The target is a glutaredoxin-like domain (DUF836) from Corynebacterium kutscheri.

Target sequence: MQHIVELMVRETCGSCKRIAEQIRPVIKQYNAIFIIRDVDLDPALSSEFGDRVPVIVVDGEEFACWEVDNNELAQALL

Starting antibody Fv: VH: EVQLVQSGPELKKPGASVKVSCKASGYSLTGDVINWVRQAPGQGLEWMGWIIVFIDERTYADDFKGRFVFSLDTSVSTAYLQISSLKAEDTAVYYCERFSNETNWGQGTLVTVSS VL: DIQVTQSPSSLSASVGDRVTITCITSTDFINELNWYQQKPGKVPKLLISGNDSLEPGVPSRFSGSGSGTDFTLTISSLQPEDVATYYCLQGVILPLTFGQGTKVEIK

Modelled complex:
Amino acid sequence: MQHIVELMVRETCGSCKRIAEQIRPVIKQYNAIFIIRDVDLDPALSSEFGDRVPVIVVDGEEFACWEVDNNELAQALL
Amino acid sequence: EVQLVQSGPELKKPGASVKVSCKASGYSLTGDVINWVRQAPGQGLEWMGWIIVFIDERTYADDFKGRFVFSLDTSVSTAYLQISSLKAEDTAVYYCERFSNETNWGQGTLVTVSS
Amino acid sequence: DIQVTQSPSSLSASVGDRVTITCITSTDFINELNWYQQKPGKVPKLLISGNDSLEPGVPSRFSGSGSGTDFTLTISSLQPEDVATYYCLQGVILPLTFGQGTKVEIK
Repeated sequence: MQHIVELMVRETCGSCKRIAEQIRPVIKQYNAIFIIRDVDLDPALSSEFGDRVPVIVVDGEEFACWEVDNNELAQALL
Repeated sequence: EVQLVQSGPELKKPGASVKVSCKASGYSLTGDVINWVRQAPGQGLEWMGWIIVFIDERTYADDFKGRFVFSLDTSVSTAYLQISSLKAEDTAVYYCERFSNETNWGQGTLVTVSS
Repeated sequence: DIQVTQSPSSLSASVGDRVTITCITSTDFINELNWYQQKPGKVPKLLISGNDSLEPGVPSRFSGSGSGTDFTLTISSLQPEDVATYYCLQGVILPLTFGQGTKVEIK
């Protein structure tokens, strides 16, 4: 099964780019789909995630926010 | 082998509705992402939006919020695009695309809207 | 929305010429582009994924490169069967965005 990793971001979020760069190698290694969503383009996303970006969502379930452990992410993409 | 087979061409009048089907053969859609892409005559490709089947997440590009509705019937492995209140500017080829490990395109469905 | 500016809009070249098509994104946050070929009357076909990964069955004269905001598709030696319109796609940040396309013709 191909996993889907979504990263919830905001244009003004300084750490969002760092987290995206950090997780991209793991996503590529496990051939997952990587999607970035700007929470400010969707009121529902802004309401749910806006105070907590960056948020990593794996297969529709919140996995982590602010920081992420690449080893734990790799386990979720097995 | 995976194939996406779309419904045939449609000729419609302004104000009518159309429903384009995109049937997967050789597998179930439930693990996939289905893109919808529009190409007006002589024009480029335009991303309309997608549906992530497993979590039922639908995203529309701004120009396609409103009259354009994506839906699924997973029991027959078919994705649908419905366009209501058709306008002449909706005349285009509509493609479905499997956005997965191995990308596949439907053959396209020409929708012509003419008085 | 992310802007993707593709250039040139069209080009005409001789068989054997090196052809370069460029896409520039409005943010370096994407850092990943796909390239599609659409021959006249045909459905689009993925050529390059992830900036530089050549899809199976695609001739080795096609290559992709780039990072940050600047991405290129190169045809090292243009062939008659390469007459097509080429599109880049930023396939990471929703809403996804195609470049405007580059129509390639033979002189």

The site centred on a largely hydrophobic target strand, I33 to R37, and the neighbouring helical surface carrying C16, K17, A20 and R24. Initially, light-chain CDR-L3 formed backbone hydrogen bonds with target I36, CDR-L1 lay against the helix, and heavy-chain loops reached target Q2, I4, I33, I35 and R37. Numbering is sequential along each chain, not an antibody scheme.

All structures and binding effects here are predictions, and they may be mistaken. Each trial was compared with the baseline, the best design so far, and substitutions were carried forward only where stated.

## Trial 1

Light-chain N31G and L94W together reduced predicted binding. Position 31 only grazed target R24 either way. L94 had packed against target I35 and R37; tryptophan kept R37 and the backbone hydrogen bond to I36 but lost I35. The broad ring may have fitted the strand less well, although the glycine could also have contributed.

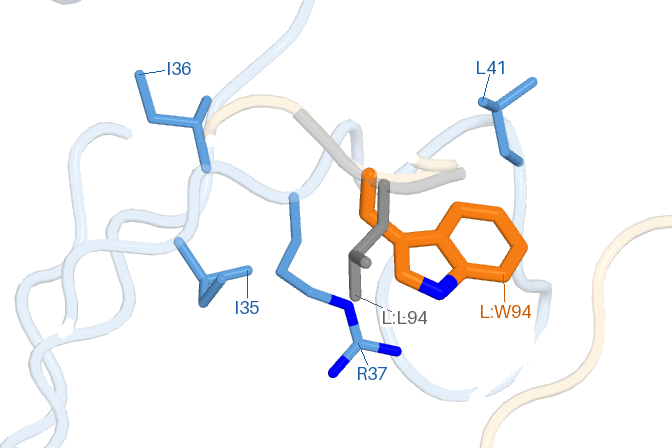
Light-chain L94W beside target I35, I36, R37 and L41, with the old side chain gray, the new one orange and target residues blue. Each close-up shows one of several predicted models, with close polar atoms joined by dashes; the description keeps to bonds found in a majority of the models.

## Trial 2

Light-chain F29Q with V92I was strongly disfavored by the calculation. F29 had rested among target V9, C16, K17, A20 and I36, and V92 against target F34 and I36. The variant could not be placed reliably. Putting a polar amide on a mostly nonpolar patch is a plausible cause, but neither substitution was isolated.

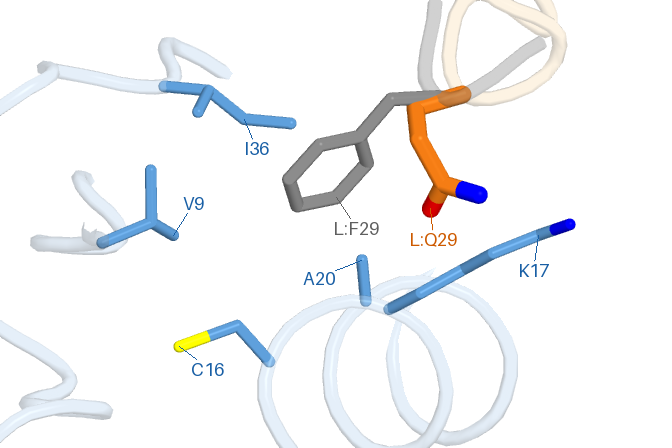
Light-chain F29Q, superimposed on the baseline pose, with target V9, C16, K17, A20 and I36.

## Trial 3

Heavy-chain I52L left predicted binding essentially unchanged, so the baseline stood. Isoleucine had touched target I4, whereas leucine touched I35. This looked like an even trade of one aliphatic contact for another.

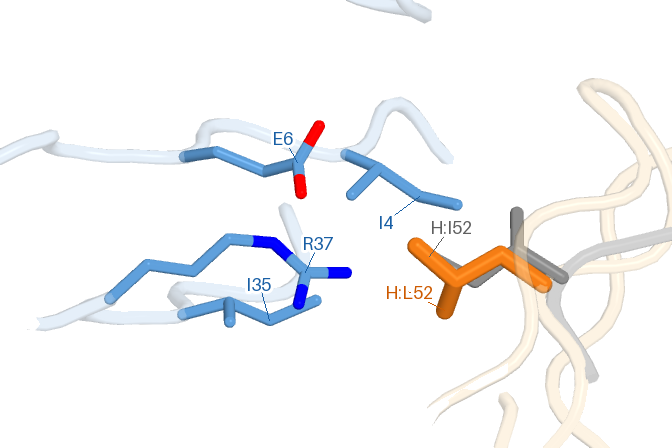
Heavy-chain I52L with target I4, E6, I35 and R37.

## Trial 4

With light-chain F29R and E32D, predicted affinity fell sharply. No dependable binding geometry emerged, leaving only the old contacts as clues. Arginine brought positive charge to the nonpolar patch beside target K17, while aspartate shortened the side chain that had formed a salt bridge with target R24. Either could have been costly.

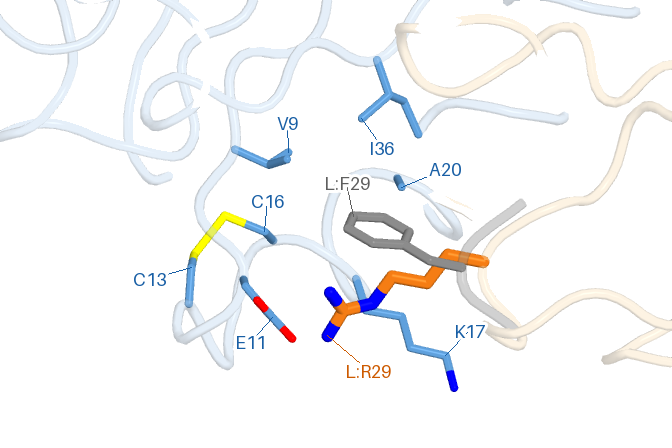
Light-chain F29R, superimposed on the baseline pose, near target V9, E11, C16, K17 and I36.

## Trial 5

Light-chain D28H and F29Y made the modelled interface deteriorate badly. The variant's position on the target was uncertain. Histidine removed the negative charge that had paired with target K17, and tyrosine added a hydroxyl that may have been hard to bury near target V9 and I36. Keeping an aromatic ring was not enough in this combination.

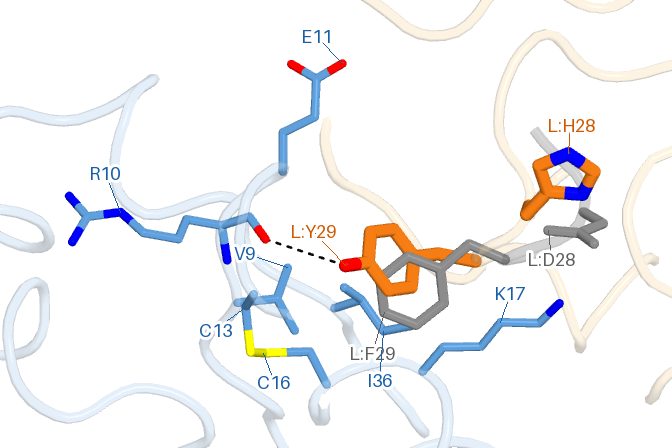
Light-chain D28H and F29Y near target V9, R10, E11, C16, K17 and I36.

## Trial 6

Light-chain F29T alone reduced predicted binding. The small, polar threonine held no consistent contact with the target, leaving the phenylalanine's packing unreplaced. Light-chain D28 also ended up near target E21, a potentially repulsive pairing of acids.

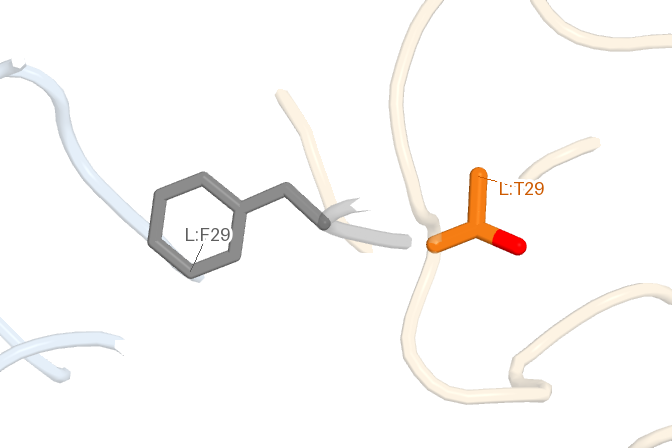
Light-chain F29T, with the old binder superimposed on the new pose and no target residue close enough to draw.

## Trial 7

Light-chain F29I was expected to hurt binding. Isoleucine found no lasting target contact. Neighbouring I30 picked up target R24 and F34, but light-chain D28 approached target E21, and hydrogen bonds disappeared from light-chain L94 to target I36 and from heavy-chain N101 to target Q2. Hydrophobicity alone apparently could not replace the reach and flat shape of phenylalanine.

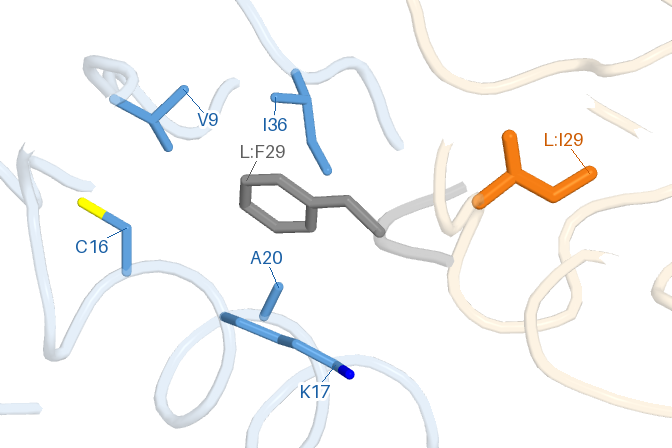
Light-chain F29I with target V9, C16, K17, A20 and I36.

## Trial 8

Light-chain L94D with P95R caused a large fall in predicted affinity. The calculation settled on no trustworthy arrangement. Aspartate removed the leucine that had covered target I35 and R37. P95 had only skimmed target L41, but its rigidity may have helped align the loop for backbone pairing with target I36. The two effects could not be separated.

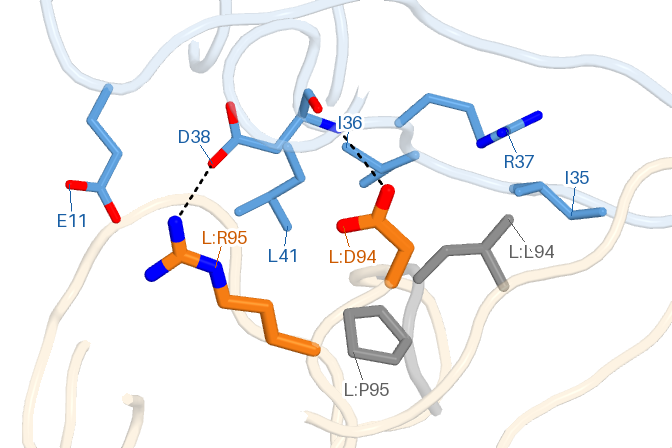
Light-chain L94D and P95R with target E11, I35, I36, R37, D38 and L41.

## Trial 9

Light-chain I30F greatly improved predicted binding and entered the baseline. Isoleucine had scarcely reached target R24, whereas phenylalanine packed against A20, E21 and R24 on the target helix and F34 and I36 on the strand. The ring probably filled the space between them, using the aliphatic stems of the charged residues as well as the hydrophobic side chains. Meanwhile, light-chain D28 exchanged its salt bridge with target K17 for a backbone hydrogen bond.

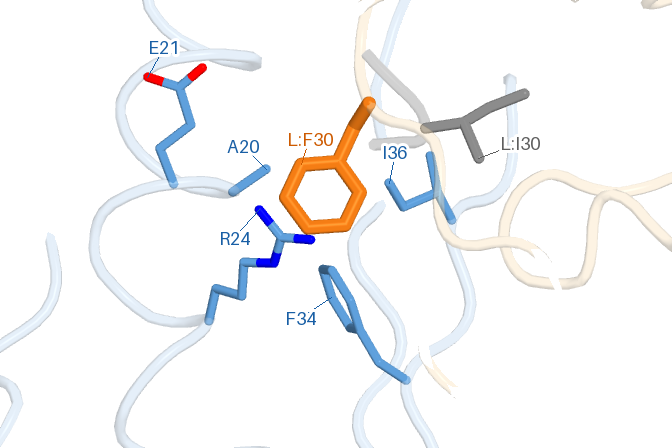
Light-chain I30F with target A20, E21, R24, F34 and I36.

## Trial 10

The calculation disfavored light-chain V92L. Leucine kept valine's packing against target F34 and I36 and its backbone hydrogen bond with I36, so the local contacts did not explain the result. Light-chain D28 lost its hydrogen bond to target K17, perhaps because the extra bulk disturbed the adjacent loop.

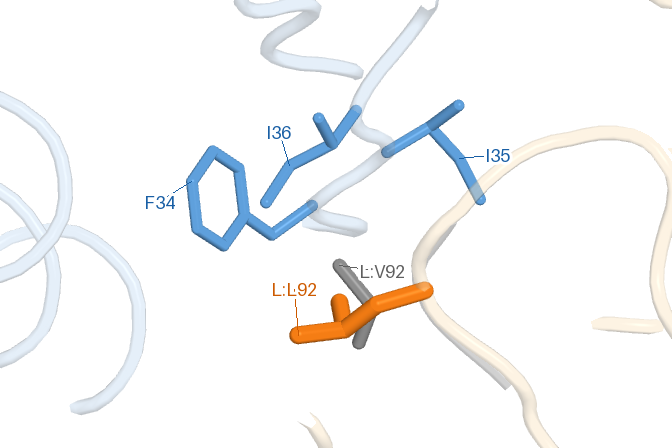
Light-chain V92L with target F34, I35 and I36.

## Trial 11

Predicted affinity fell with heavy-chain E57Y. Glutamate had formed a salt bridge with target R37 while sitting close to the like-charged target E6. Tyrosine removed both charge interactions and instead packed against and hydrogen-bonded to R37. The salt bridge may have been worth more than the repulsion cost, though heavy-chain N101 also lost a hydrogen bond to target Q2.

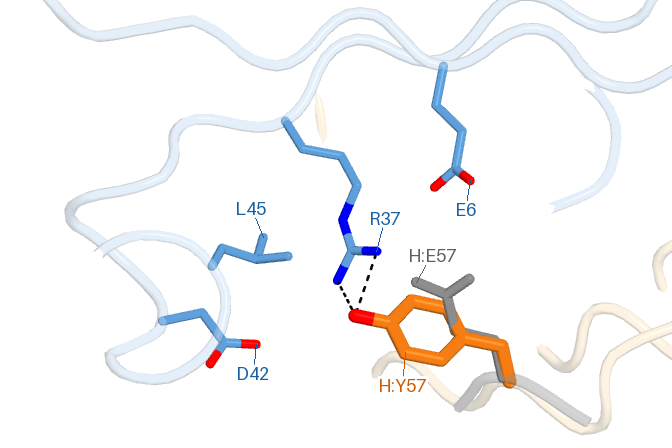
Heavy-chain E57Y with target E6, R37, D42 and L45.

## Trial 12

Light-chain F29K and E32A greatly reduced predicted binding. Lysine left the hydrophobic patch and merely brushed target E11, while alanine gave up the salt bridge to target R24. The binder shifted, with light-chain F30 reaching target V9 and C16 and heavy-chain N101 trading a hydrogen bond to target Q2 for one to N31. Losing packing and charge pairing together probably loosened the hold of CDR-L1.

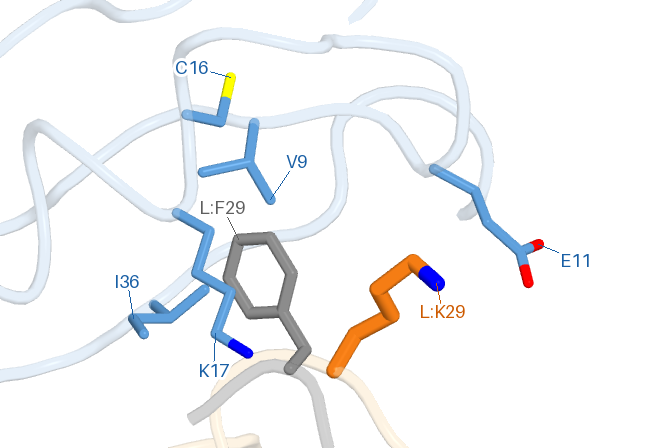
Light-chain F29K with target V9, E11, C16, K17 and I36.

## Trial 13

Heavy-chain F54W with light-chain V92P improved the modelled interface, and both were carried forward. Heavy-chain F54 had contacted target M1; tryptophan instead lay along Q2, H3 and I4 and hydrogen-bonded to D59, something a phenylalanine side chain cannot do. Heavy-chain I55 also gained contact with target D59.

Light-chain P92 preserved valine's contacts with target F34 and I36, including the backbone hydrogen bond, and may have stiffened the loop. The tryptophan changed more visibly, but the credit belonged to the pair.

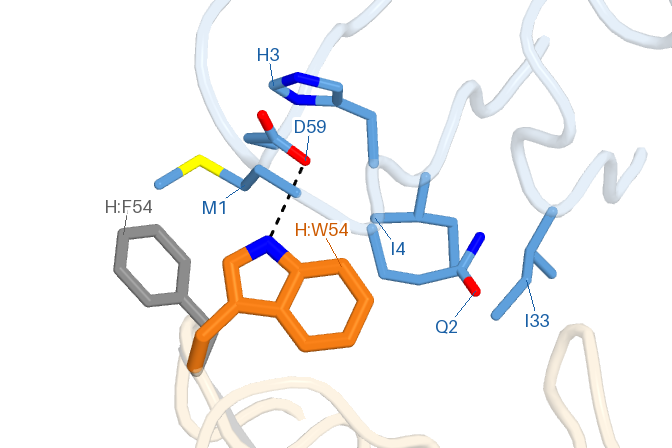
Heavy-chain F54W with target M1, Q2, H3, I4, I33 and D59.

## Trial 14

Light-chain F29E lowered predicted affinity. Glutamate still packed against target K17, without forming a salt bridge, and lost V9, C16 and I36. Light-chain F30 gained target C16 and K17 at the expense of E21, and light-chain D28 lost its hydrogen bond. One ring apparently could not cover the surface that two had shared.

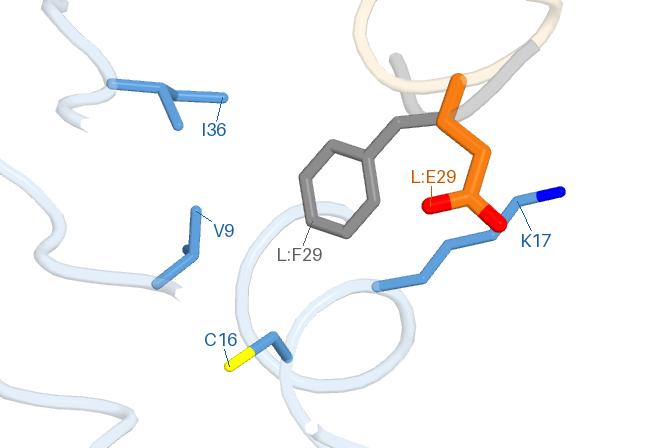
Light-chain F29E with target V9, C16, K17 and I36.

## Trial 15

Light-chain P92L was disfavored by the calculation. Contacts with target F34 and I36 persisted, but heavy-chain T59 lost a hydrogen bond to target R37, and light-chain E32 stopped packing against target R24. Leucine had now trailed both valine and proline, suggesting that a compact residue here let its surroundings fit better.

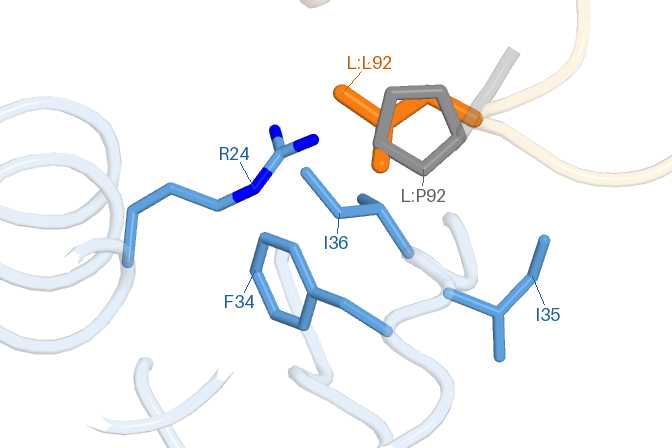
Light-chain P92L with target R24, F34, I35 and I36.

## Trial 16

Predicted binding was about the same after heavy-chain D32S and W54Y, and neither was kept. Position 32 made no persistent target contact in either form. Tyrosine packed against target M1 and D59, replacing tryptophan's contacts with Q2, H3 and I4 and its hydrogen bond to D59. This edge of the site seemed to accept more than one aromatic arrangement.

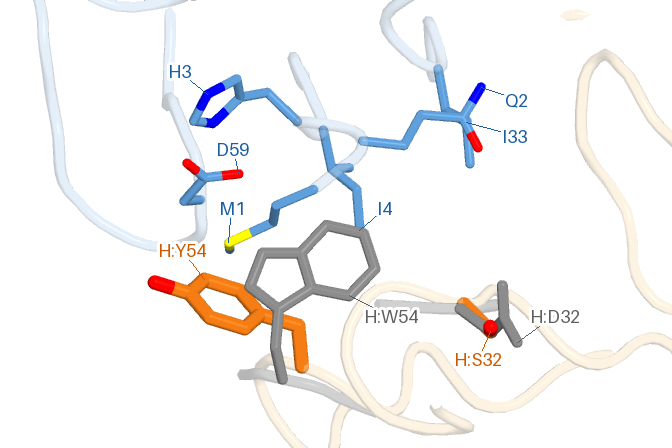
Heavy-chain D32S and W54Y with target M1, Q2, H3, I4, I33 and D59.

## Trial 17

Predicted affinity rose with light-chain I93L, which joined the baseline. Both isomers packed against target I36, so the contacts did not account for the gain. Moving the side-chain branch away from the backbone may have eased the local fit.

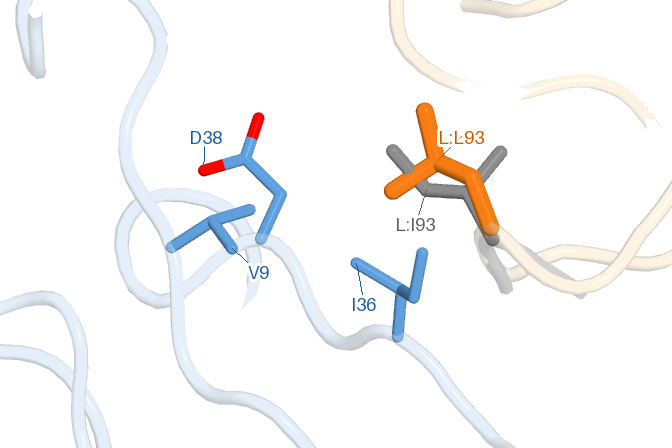
Light-chain I93L with target V9, I36 and D38.

## Trial 18

Heavy-chain N101P made little difference to predicted binding and was not adopted. Asparagine had packed against target N31 and hydrogen-bonded to its backbone, whereas proline only grazed target Q2. Heavy-chain S100 gained a hydrogen bond to target Q2 and packing against I33, which may have compensated.

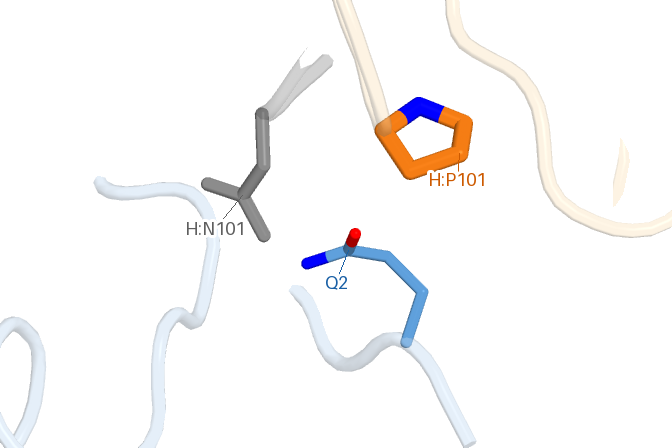
Heavy-chain N101P near target Q2, with the old binder superimposed on the new pose.

## What the predictions favored

The best design combined light-chain I30F, V92P and I93L with heavy-chain F54W. Its predicted binding was greatly improved over the start, and its interface was modelled with confidence.

Final sequence: VH: EVQLVQSGPELKKPGASVKVSCKASGYSLTGDVINWVRQAPGQGLEWMGWIIVWIDERTYADDFKGRFVFSLDTSVSTAYLQISSLKAEDTAVYYCERFSNETNWGQGTLVTVSS VL: DIQVTQSPSSLSASVGDRVTITCITSTDFFNELNWYQQKPGKVPKLLISGNDSLEPGVPSRFSGSGSGTDFTLTISSLQPEDVATYYCLQGPLLPLTFGQGTKVEIK

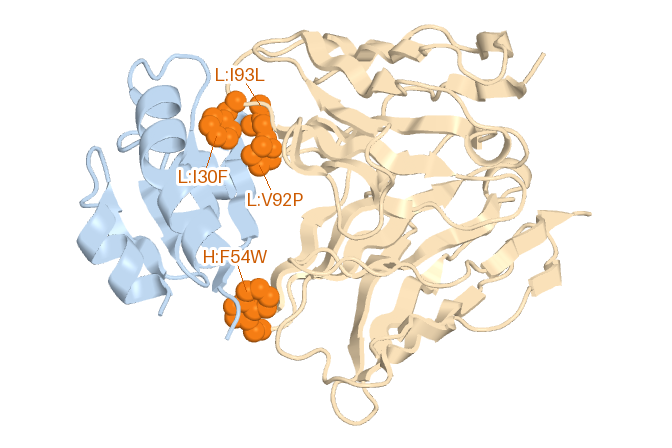
The whole final complex, with the target pale blue, the binder pale orange and side chains that differ from the start as orange spheres.

Above all, the predictions favored phenylalanines at light-chain 29 and 30, one covering target V9, C16 and K17, the other spanning the helix and F34, and both reaching I36. Along the target strand, they favored backbone pairing with I36, supported by a compact residue at light-chain 92 and leucines at 93 and 94.

Around that core, the preferred design kept glutamates at light-chain 32 and heavy-chain 57 opposite target R24 and R37, although only the heavy-chain position was tested alone. A large aromatic suited heavy-chain 54, near the target's N-terminus and D59, while heavy-chain 52 and 101 tolerated the substitutions tried.

The calculations argued against smaller, aliphatic or charged replacements for light-chain F29, leucine at light-chain 92, and trading the heavy-chain E57 salt bridge for a neutral contact. With the caution due to paired substitutions, they also argued against tyrosine at light-chain 29 and against disturbing light-chain L94 and P95.